# Shaping a minibinder against an Aquimarina response regulator

The target is a response regulator receiver domain-containing protein from Aquimarina.

Target sequence: MSKTKETFCVIDDDLIHQFIIKKMIAGIPADFEKNVLVFSNGLEAITYLKNAISNHDELPDIILLDINMPIMNGWQFLEQYKSIFPSLNKKITIYILSSSDNPHDIARVKEFKEVSGYFIKPITENELEKLMTAI

Starting minibinder: MNERSKRIIAELEKKLIKGLFAFKGELKRKGLSESTQRRKSIAFLLAAYNRLQGVKRQIKALE

Co-folded model of the target and the binder:
């Protein structure tokens, strides 16, 4: 069954990277509506998710989550996300954005069953396109 | 990174984004296709990203 809309949620305090992702997504061909939510820290993002928990259409399909952010970092976001995970009626795919291929961060990512993988910043158009075409 | 350094980084980010919008205005006036404008804007942003990461590394080395 064809999807009519796919929503990306970018959680990253790097304004330049936020714009890169938005511009890349806008340029990738899709036969469905593309939407991008942007948050600059984990607190803004988790607050949004908690408020949207009963509204399937307001929840993202894909989260791109940076680790190093002010106020609430990516690890703290994931701990909060675990607590709401059982209440979500939508599959949300989470990828970590890392500034380096650090084995310790990679190992820590595996501790979160809610995380599907990671990308080295800056994310590439090919990587985003693969996420949009994954079924 | 201390609060002063964070503010310096934030101001630099704002300047780079402002520069992007000025650059986009120039591209639009030249009548370039939408796809060409997007490609050039992405290249601008990638260059800005790399410069900003370099500045962050320099600041971190001083702390």
């Amino acid at each position: 069954m064809s999807k009519t809309k796919e929503t990306f949620c970018v959680i990253d305090d790097d304004l330049i990277h936020q714009f890169i992702i938005k511009k890349m997504i806008a340029g990738i061909p899709a036969d469905f509506e593309k939407n991008v939510l942007v948050f600059s820290n984990g607190l803004e993002a988790i607050t949004y998710l908690k408020n949207a928990i009963s509204n399937h259409d307001e929840l993202p399909d894909i989260i791109l989550l940076d680790i190093n952010m002010p106020i609430m970092n990516g690890w703290q976001f994931l701990e909060q996300y675990k607590s709401i995970f059982p209440s979500l009626n939508k599959k949300i795919t989470i990828y970590i954005l890392s500034s380096s291929d650090n084995p310790h961060d990679i190992a820590r990512v595996k501790e979160f069953k809610e995380v599907s993988g990671y990308f080295i910043k800056p994310i590439t158009e090919n990587e985003l396109e693969k996420l949009m075409t994954a079924i | 990174m201390n609060e002063r350094s964070k503010r310096i980084i934030a101001e630099l980010e704002k300047k780079l984004i402002k520069g992007l919008f000025a650059f986009k205005g120039e591209l639009k006036r030249k009548g370039l296709s939408e796809s060409t404008q997007r490609r050039k804007s992405i290249a601008f942003l990638l260059a800005a990203y790399n410069r900003l990461q370099g500045v962050k590394r320099q600041i971190k080395a001083l702390e």

Every effect on binding described here is inferred from computed models of the complex and how their interfaces score, with nothing measured experimentally.

## Contacts with the target's helix and neighbouring loop

Round 1 makes two changes, K24W and I42D. The binder's Lys24 sits near the like charge of target Lys23, while its Ile42 rests against target Lys23 and Met24. The variant ranks far lower than the start, which remains the running best. No reliable binding arrangement emerges. A charge in place of Ile42's nonpolar contact is a plausible cause, but the two changes cannot be separated here.

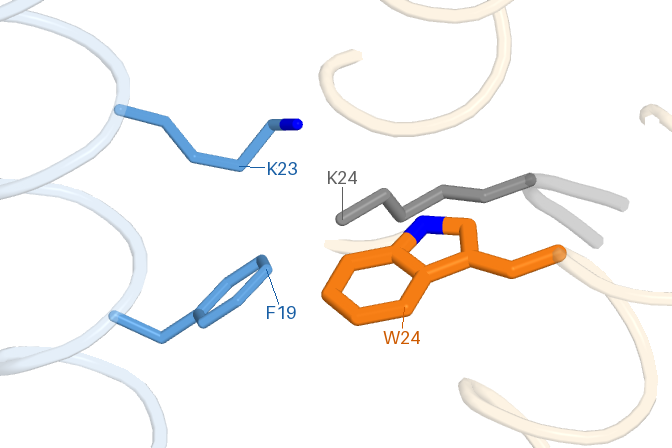
K24W beside target Phe19 and Lys23, with the old side chain in gray, the new one in orange and target residues in blue. The close-ups each come from a single predicted structure, whose polar contacts are dashed; some don't hold up in repeat predictions, and the text doesn't count them.

Round 2 tries I17V, trimming a residue in the binder's first helix that touches target Ile16 and Phe19. It ranks about level with the start and is not kept. Valine still reaches Phe19, which suggests that the lost contact with Ile16 is dispensable.

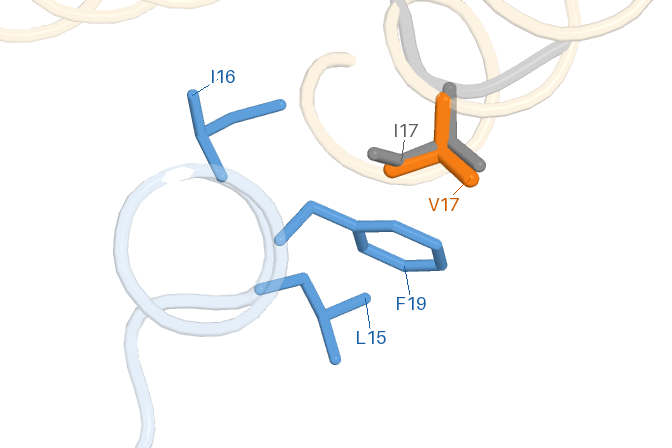
I17V with target Leu15, Ile16 and Phe19.

In round 3, Q53R replaces a glutamine in the second helix that hydrogen-bonds to target Asp14. The ranking hardly moves, and the start stays. Arginine forms no salt bridge with Asp14 and only grazes target Lys121 and Pro122, so the original hydrogen bond seems to count for little.

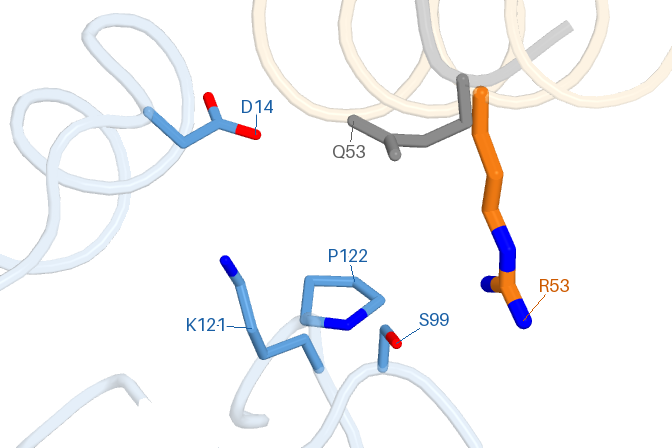
Q53R among target Asp14, Ser99, Lys121 and Pro122.

Round 4 makes I42A, shrinking the side chain that lies against target Lys23 and Met24. This ranks far below the start. The model finds no dependable placement for the binder. Since alanine adds no charge, losing nonpolar bulk here appears to be enough to unsettle the interface.

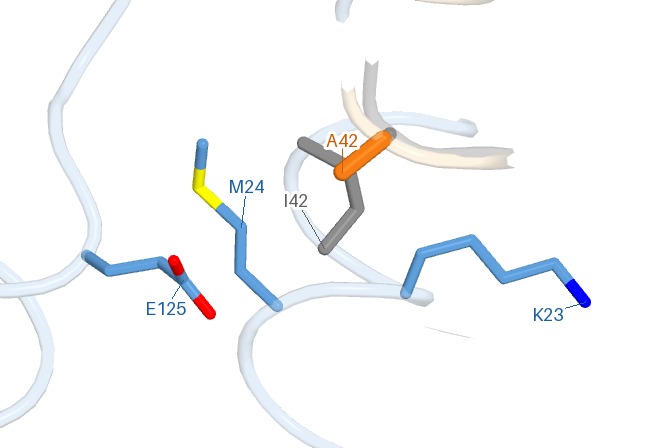
I42A laid onto the earlier design's pose, near target Lys23, Met24 and Glu125.

## Opposite target Ala26 and Gly27

The binder's Arg38, in the second helix, lies along target Lys23, Ala26 and Gly27. Round 5 changes it with R38K, and the design ranks lower than the start. Lysine only brushes Gly27. Elsewhere, binder Ile17 gains target Leu15, and binder Leu45 loses target Ile16. The positive charge is preserved, so arginine's contribution probably comes from the surface it covers.

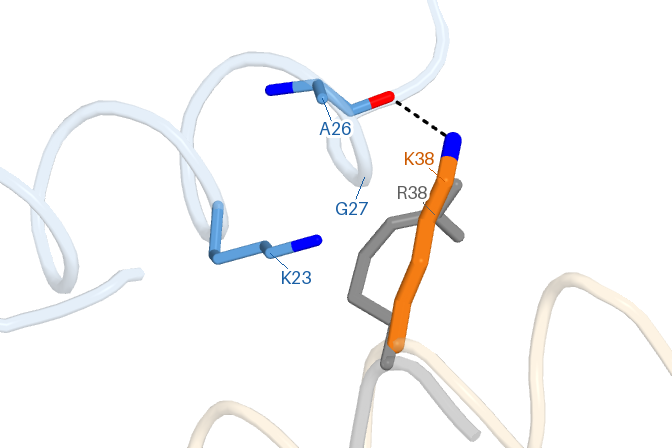
R38K facing target Lys23, Ala26 and Gly27.

Round 6 offers the same patch a short, neutral amide through R38N. The result ranks far lower than the start, with no trustworthy model of the complex. Asparagine is presumably too polar and too short to reproduce arginine's packing.

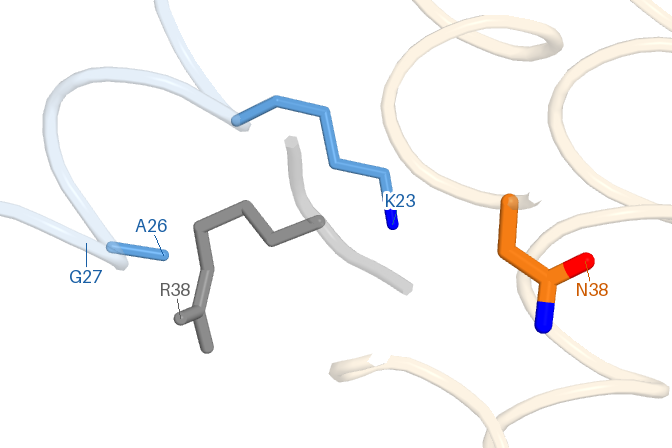
R38N placed on the earlier design's pose, with target Lys23, Ala26 and Gly27.

Round 7 exchanges the same arginine for a branched hydrocarbon, R38I. It ranks far higher and becomes the running best. Ile38 sits against target Ala26 and Gly27. Binder Leu20 now meets target Phe19, and binder Ser41 and Leu45 meet target Lys23, though Leu45 leaves target Ile16. Alanine and glycine present a shallow, uncharged surface that likely suits a compact nonpolar side chain. Removing a positive charge near Lys23 may help too, but asparagine shows that this alone is not enough.

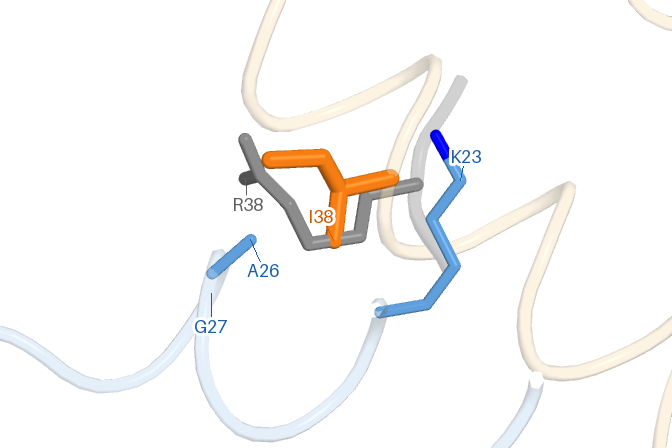
R38I next to target Lys23, Ala26 and Gly27.

## Around target Phe19

With Ile38 carried forward, round 8 combines L20K and L52N. Binder Leu20 leans on target Phe19, while binder Leu52 skims target Asp14 and Ile16. The pair ranks far lower than the running best. Lys20 still touches Phe19, and Asn52 just reaches Ile16. Target Ile16 gains binder Leu16 but loses Ala48, and binder Tyr49 loses target Lys121. A charged residue may be a poor cover for the aromatic ring, and asparagine tends to weaken helices, so either change could be responsible.

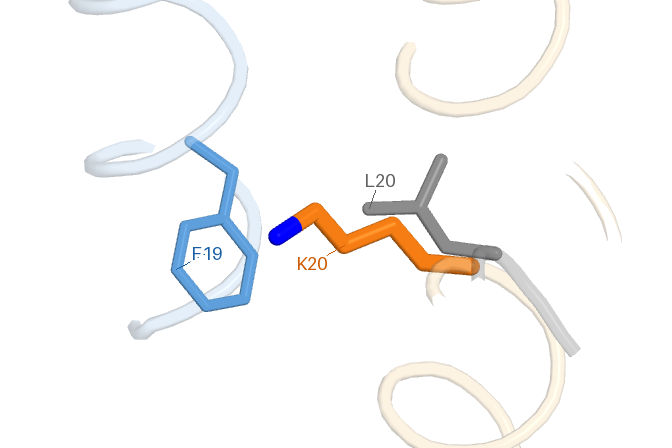
L20K beside target Phe19.

Round 9 brings I42Q and L45R to the second helix, where Ile42 contacts target Lys23 and Met24, and Leu45 contacts target Phe19, Ile20 and Lys23. The design falls far down the ranking and has no convincing bound arrangement. Both changes put polar groups against largely nonpolar surface, and arginine may also repel Lys23.

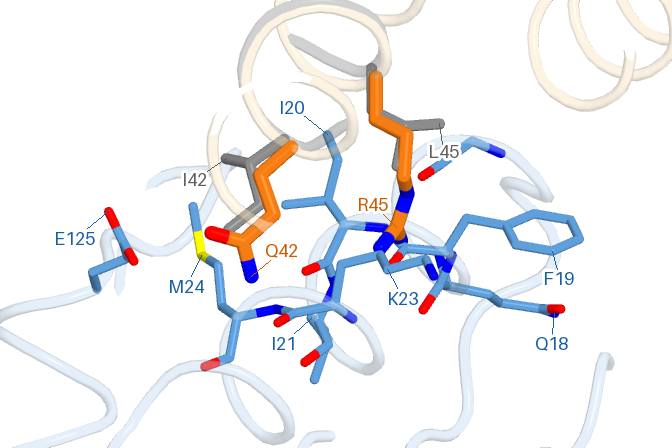
L45R and I42Q laid onto the earlier design's pose, with target residues including Phe19, Ile20, Lys23 and Met24.

Round 10 applies I17V to the running best, whose Ile17 touches target Ile16 and Phe19. The two rank about the same, and isoleucine stays. Valine again keeps only the contact with Phe19, which appears to be sufficient.

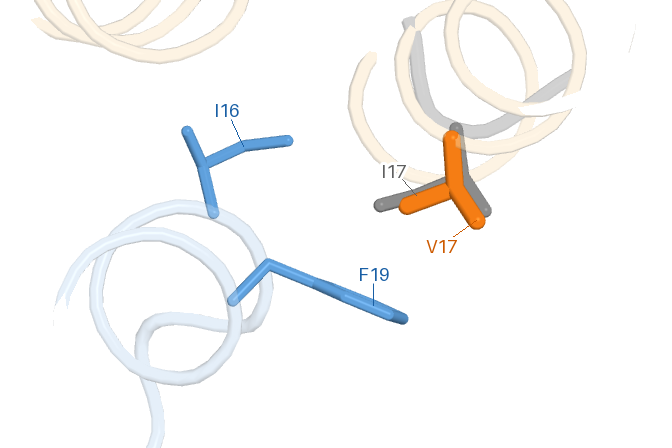
I17V alongside target Ile16 and Phe19.

In round 11, I17F and F21S move an aromatic ring one turn along the first helix. Both original residues touch target Phe19, and Ile17 also touches target Ile16. This variant ranks lower. Phe17 spreads over target Leu15, Ile16 and Phe19, but Ser21 makes no lasting contact, and binder Ser41 loses target Lys23. The new ring may fail to make up for the old one, although neither change is tested alone.

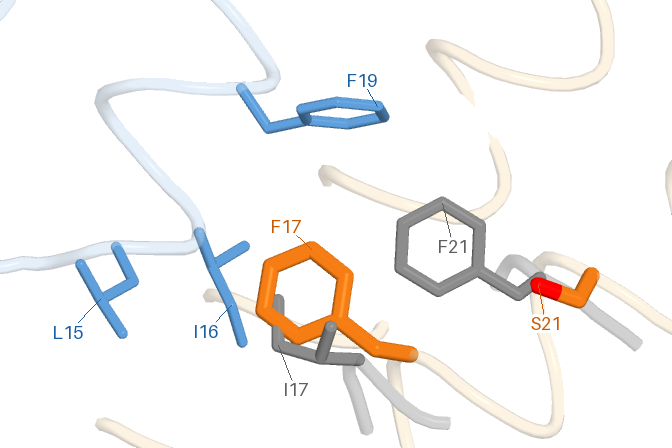
I17F and F21S with target Leu15, Ile16 and Phe19.

## Beside target Asp14

Round 12 pairs E13Q with K60E. Glu13, in the binder's first helix, lies close to the similarly negative target Asp14, while Lys60 in the second has no consistent partner on the target. The combination ranks far lower. The binder can no longer be placed with confidence, despite the removal of an apparent repulsion.

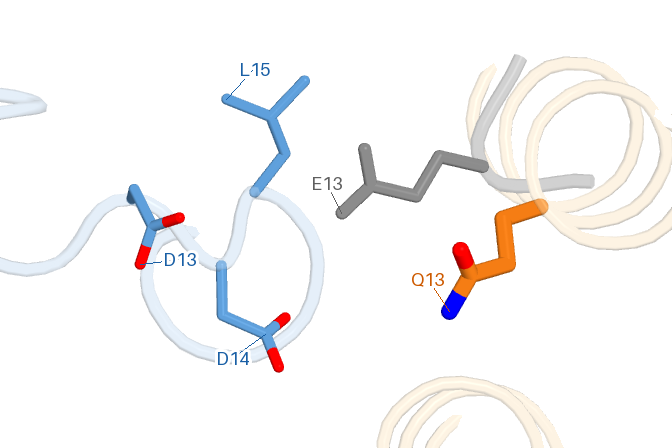
E13Q set on the earlier design's pose, near target Asp13, Asp14 and Leu15.

Round 13 alters only that glutamate beside target Asp14, with E13A. It too ranks far below the running best and yields no reliable complex. The nearby like charge does not explain this. In the starting design Glu13 also touches target Leu15, so it may help seat the binder in a way that outweighs the repulsion.

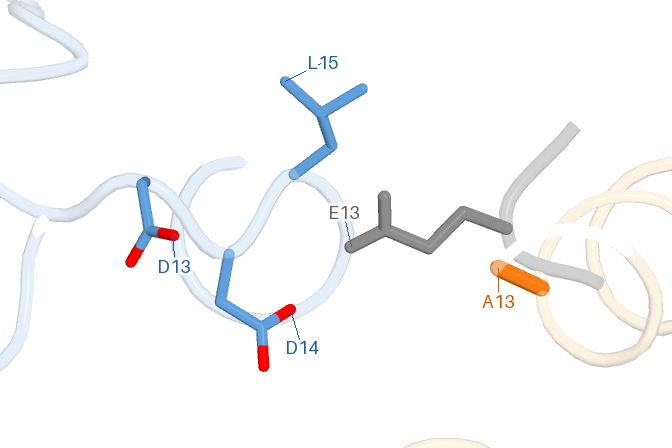
E13A with target Asp13, Asp14 and Leu15.

## Along the binder's second helix

Round 14 makes A48Y and Y49M. Binder Ala48 nestles against target Ile16, and Tyr49 spans target Asp14, Ile16, His17, Ile20, Lys121 and Pro122. Together the changes rank far lower, leaving the binding arrangement uncertain. Tyrosine may be too large for position 48, methionine may be unable to replace the broad ring at 49, or both.

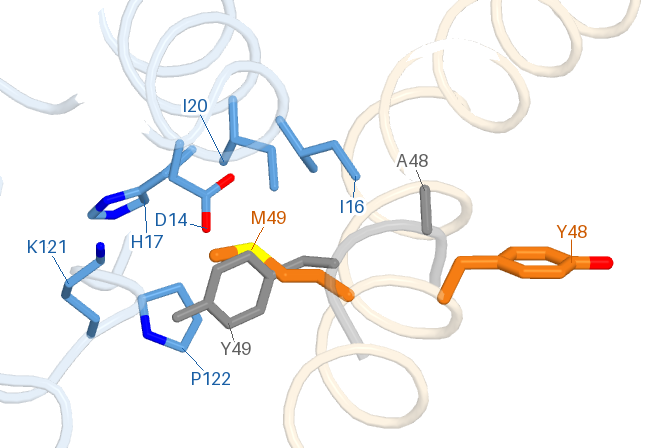
Y49M and A48Y among target Asp14, Ile16, His17, Ile20, Lys121 and Pro122.

Round 15 tries L45T at the leucine covering target Phe19, Ile20 and Lys23. A far lower rank follows. Threonine retains Phe19 and Ile20 but not Lys23. Binder Ile17 loses Phe19 and binder Lys56 loses its salt bridge to target Asp14, while binder Leu16 gains target Ile16. Smaller, more polar and less suited to a helix, threonine probably fills this central spot poorly.

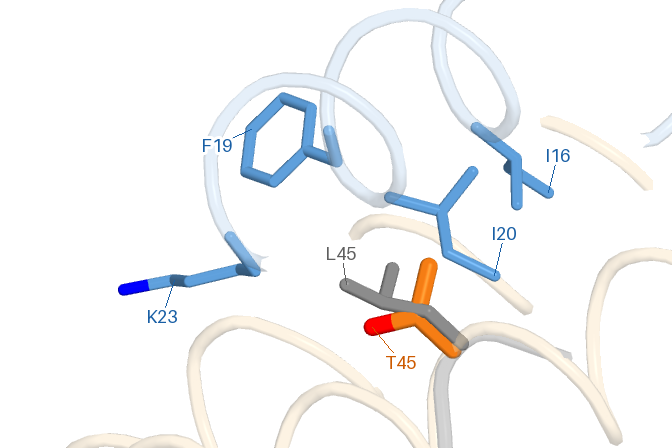
L45T facing target Ile16, Phe19, Ile20 and Lys23.

In round 16, A48G removes the methyl group that touches target Ile16. The design ranks lower than the running best. Glycine has no stable contact, and although binder Glu13 and Leu16 pick up Ile16, binder Leu45 and Tyr49 lose target Lys23 and Lys121, respectively. The likely costs are a small gap and a more flexible helix.

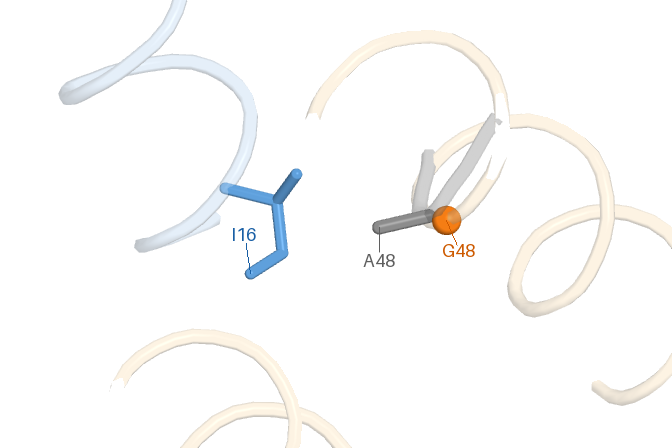
A48G next to target Ile16.

Round 17 introduces L46E and Y49K. Binder Leu46 touches target Ile20 and Pro122, which Tyr49 also covers as it reaches across to target Asp14 and His17. The variant ranks far lower, and no credible complex forms. Burying charges in place of this packing is probably costly, though each change's share is unknown.

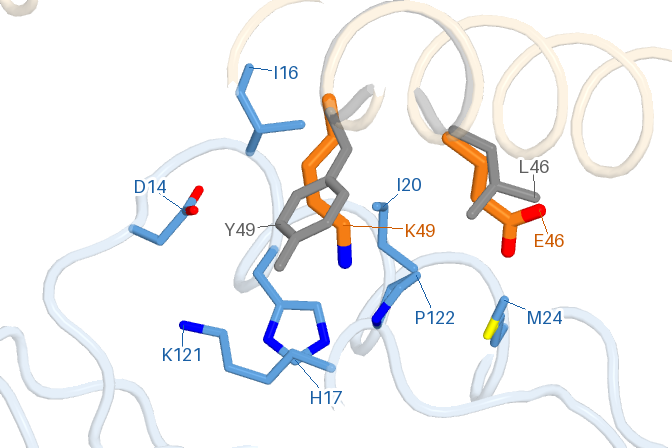
Y49K and L46E laid onto the earlier design's pose, with target residues including His17, Ile20, Lys121 and Pro122.

Round 18 uses L46F to enlarge the leucine beside target Ile20 and Pro122. It ranks lower than the running best. Phe46 keeps both partners and adds target Met24, while binder Leu16 gains target Ile16 and binder Tyr49 loses target Lys121. The contacts do not clearly explain the drop, though the ring may crowd the neighbouring tyrosine.

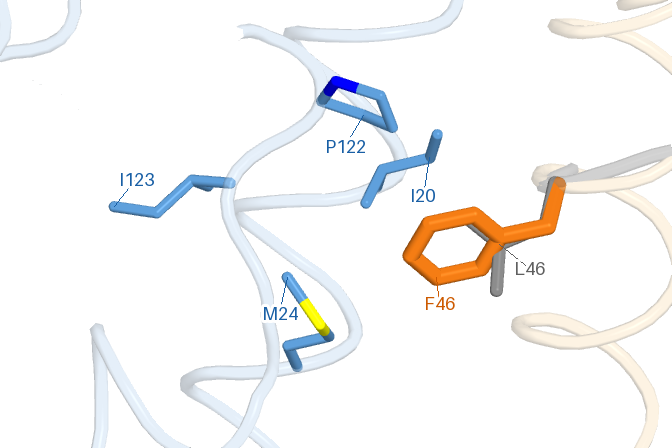
L46F with target Ile20, Met24, Pro122 and Ile123.

Round 19 combines I17V with L52K. Binder Ile17 contacts target Ile16 and Phe19, and Leu52 lightly touches target Asp14 and Ile16. The pair ranks higher, and both changes enter the running best. Val17 holds on to Phe19, and Lys52 forms a salt bridge with Asp14. Binder Gln53 and Lys56 give up their bonds to that aspartate, and binder Ala48 loses Ile16. Because I17V alone makes little difference on this same design, the gain probably comes from L52K, whose charge may be better placed than that of Lys56.

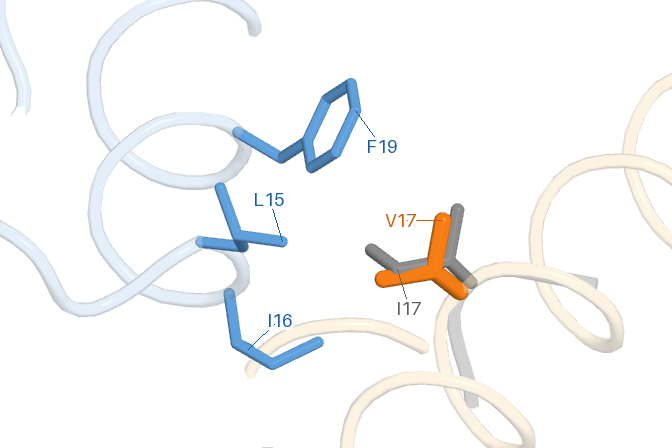
I17V near target Leu15, Ile16 and Phe19.

## The interface as a whole

The best design overall is that of round 19, carrying I17V, R38I and L52K. It ranks far higher than the start, and its interface is predicted with confidence.

Best design: MNERSKRIIAELEKKLVKGLFAFKGELKRKGLSESTQIRKSIAFLLAAYNRKQGVKRQIKALE

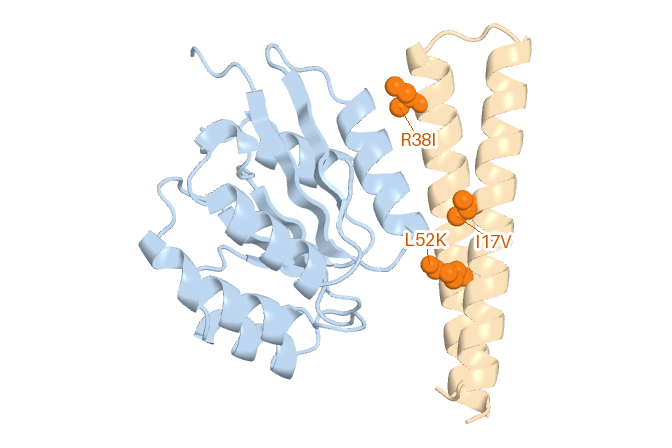
The whole final complex, with the target in pale blue, the binder in pale orange and side chains that differ from the start as orange spheres.

The predictions favor a nonpolar stripe along the binder's second helix. Ile38 covers target Ala26 and Gly27, Ile42 meets target Lys23 and Met24, Leu45 meets target Phe19 and Ile20, and Leu46 fits among target Ile20, Met24 and Pro122. Binder Tyr49 bridges the target's helix and its Lys121–Pro122 loop. From the first helix, Val17, Leu20 and Phe21 surround target Phe19, with isoleucine serving about equally well at 17. The case for Leu20, Phe21 and Tyr49 is less direct, since they are changed only in pairs.

Around this core, the models favor a lysine at binder position 52 to pair with target Asp14, and they also show binder Arg39 paired with target Glu125. They favor keeping binder Glu13, whose hydrogen bond to the backbone of target Leu15 in the best design may explain its value beside a like charge.

For predicted binding, the things to avoid are small or polar replacements at binder positions 42 and 45, lysine or asparagine at 38, phenylalanine at 46, glycine at 48, and new charges within the nonpolar core.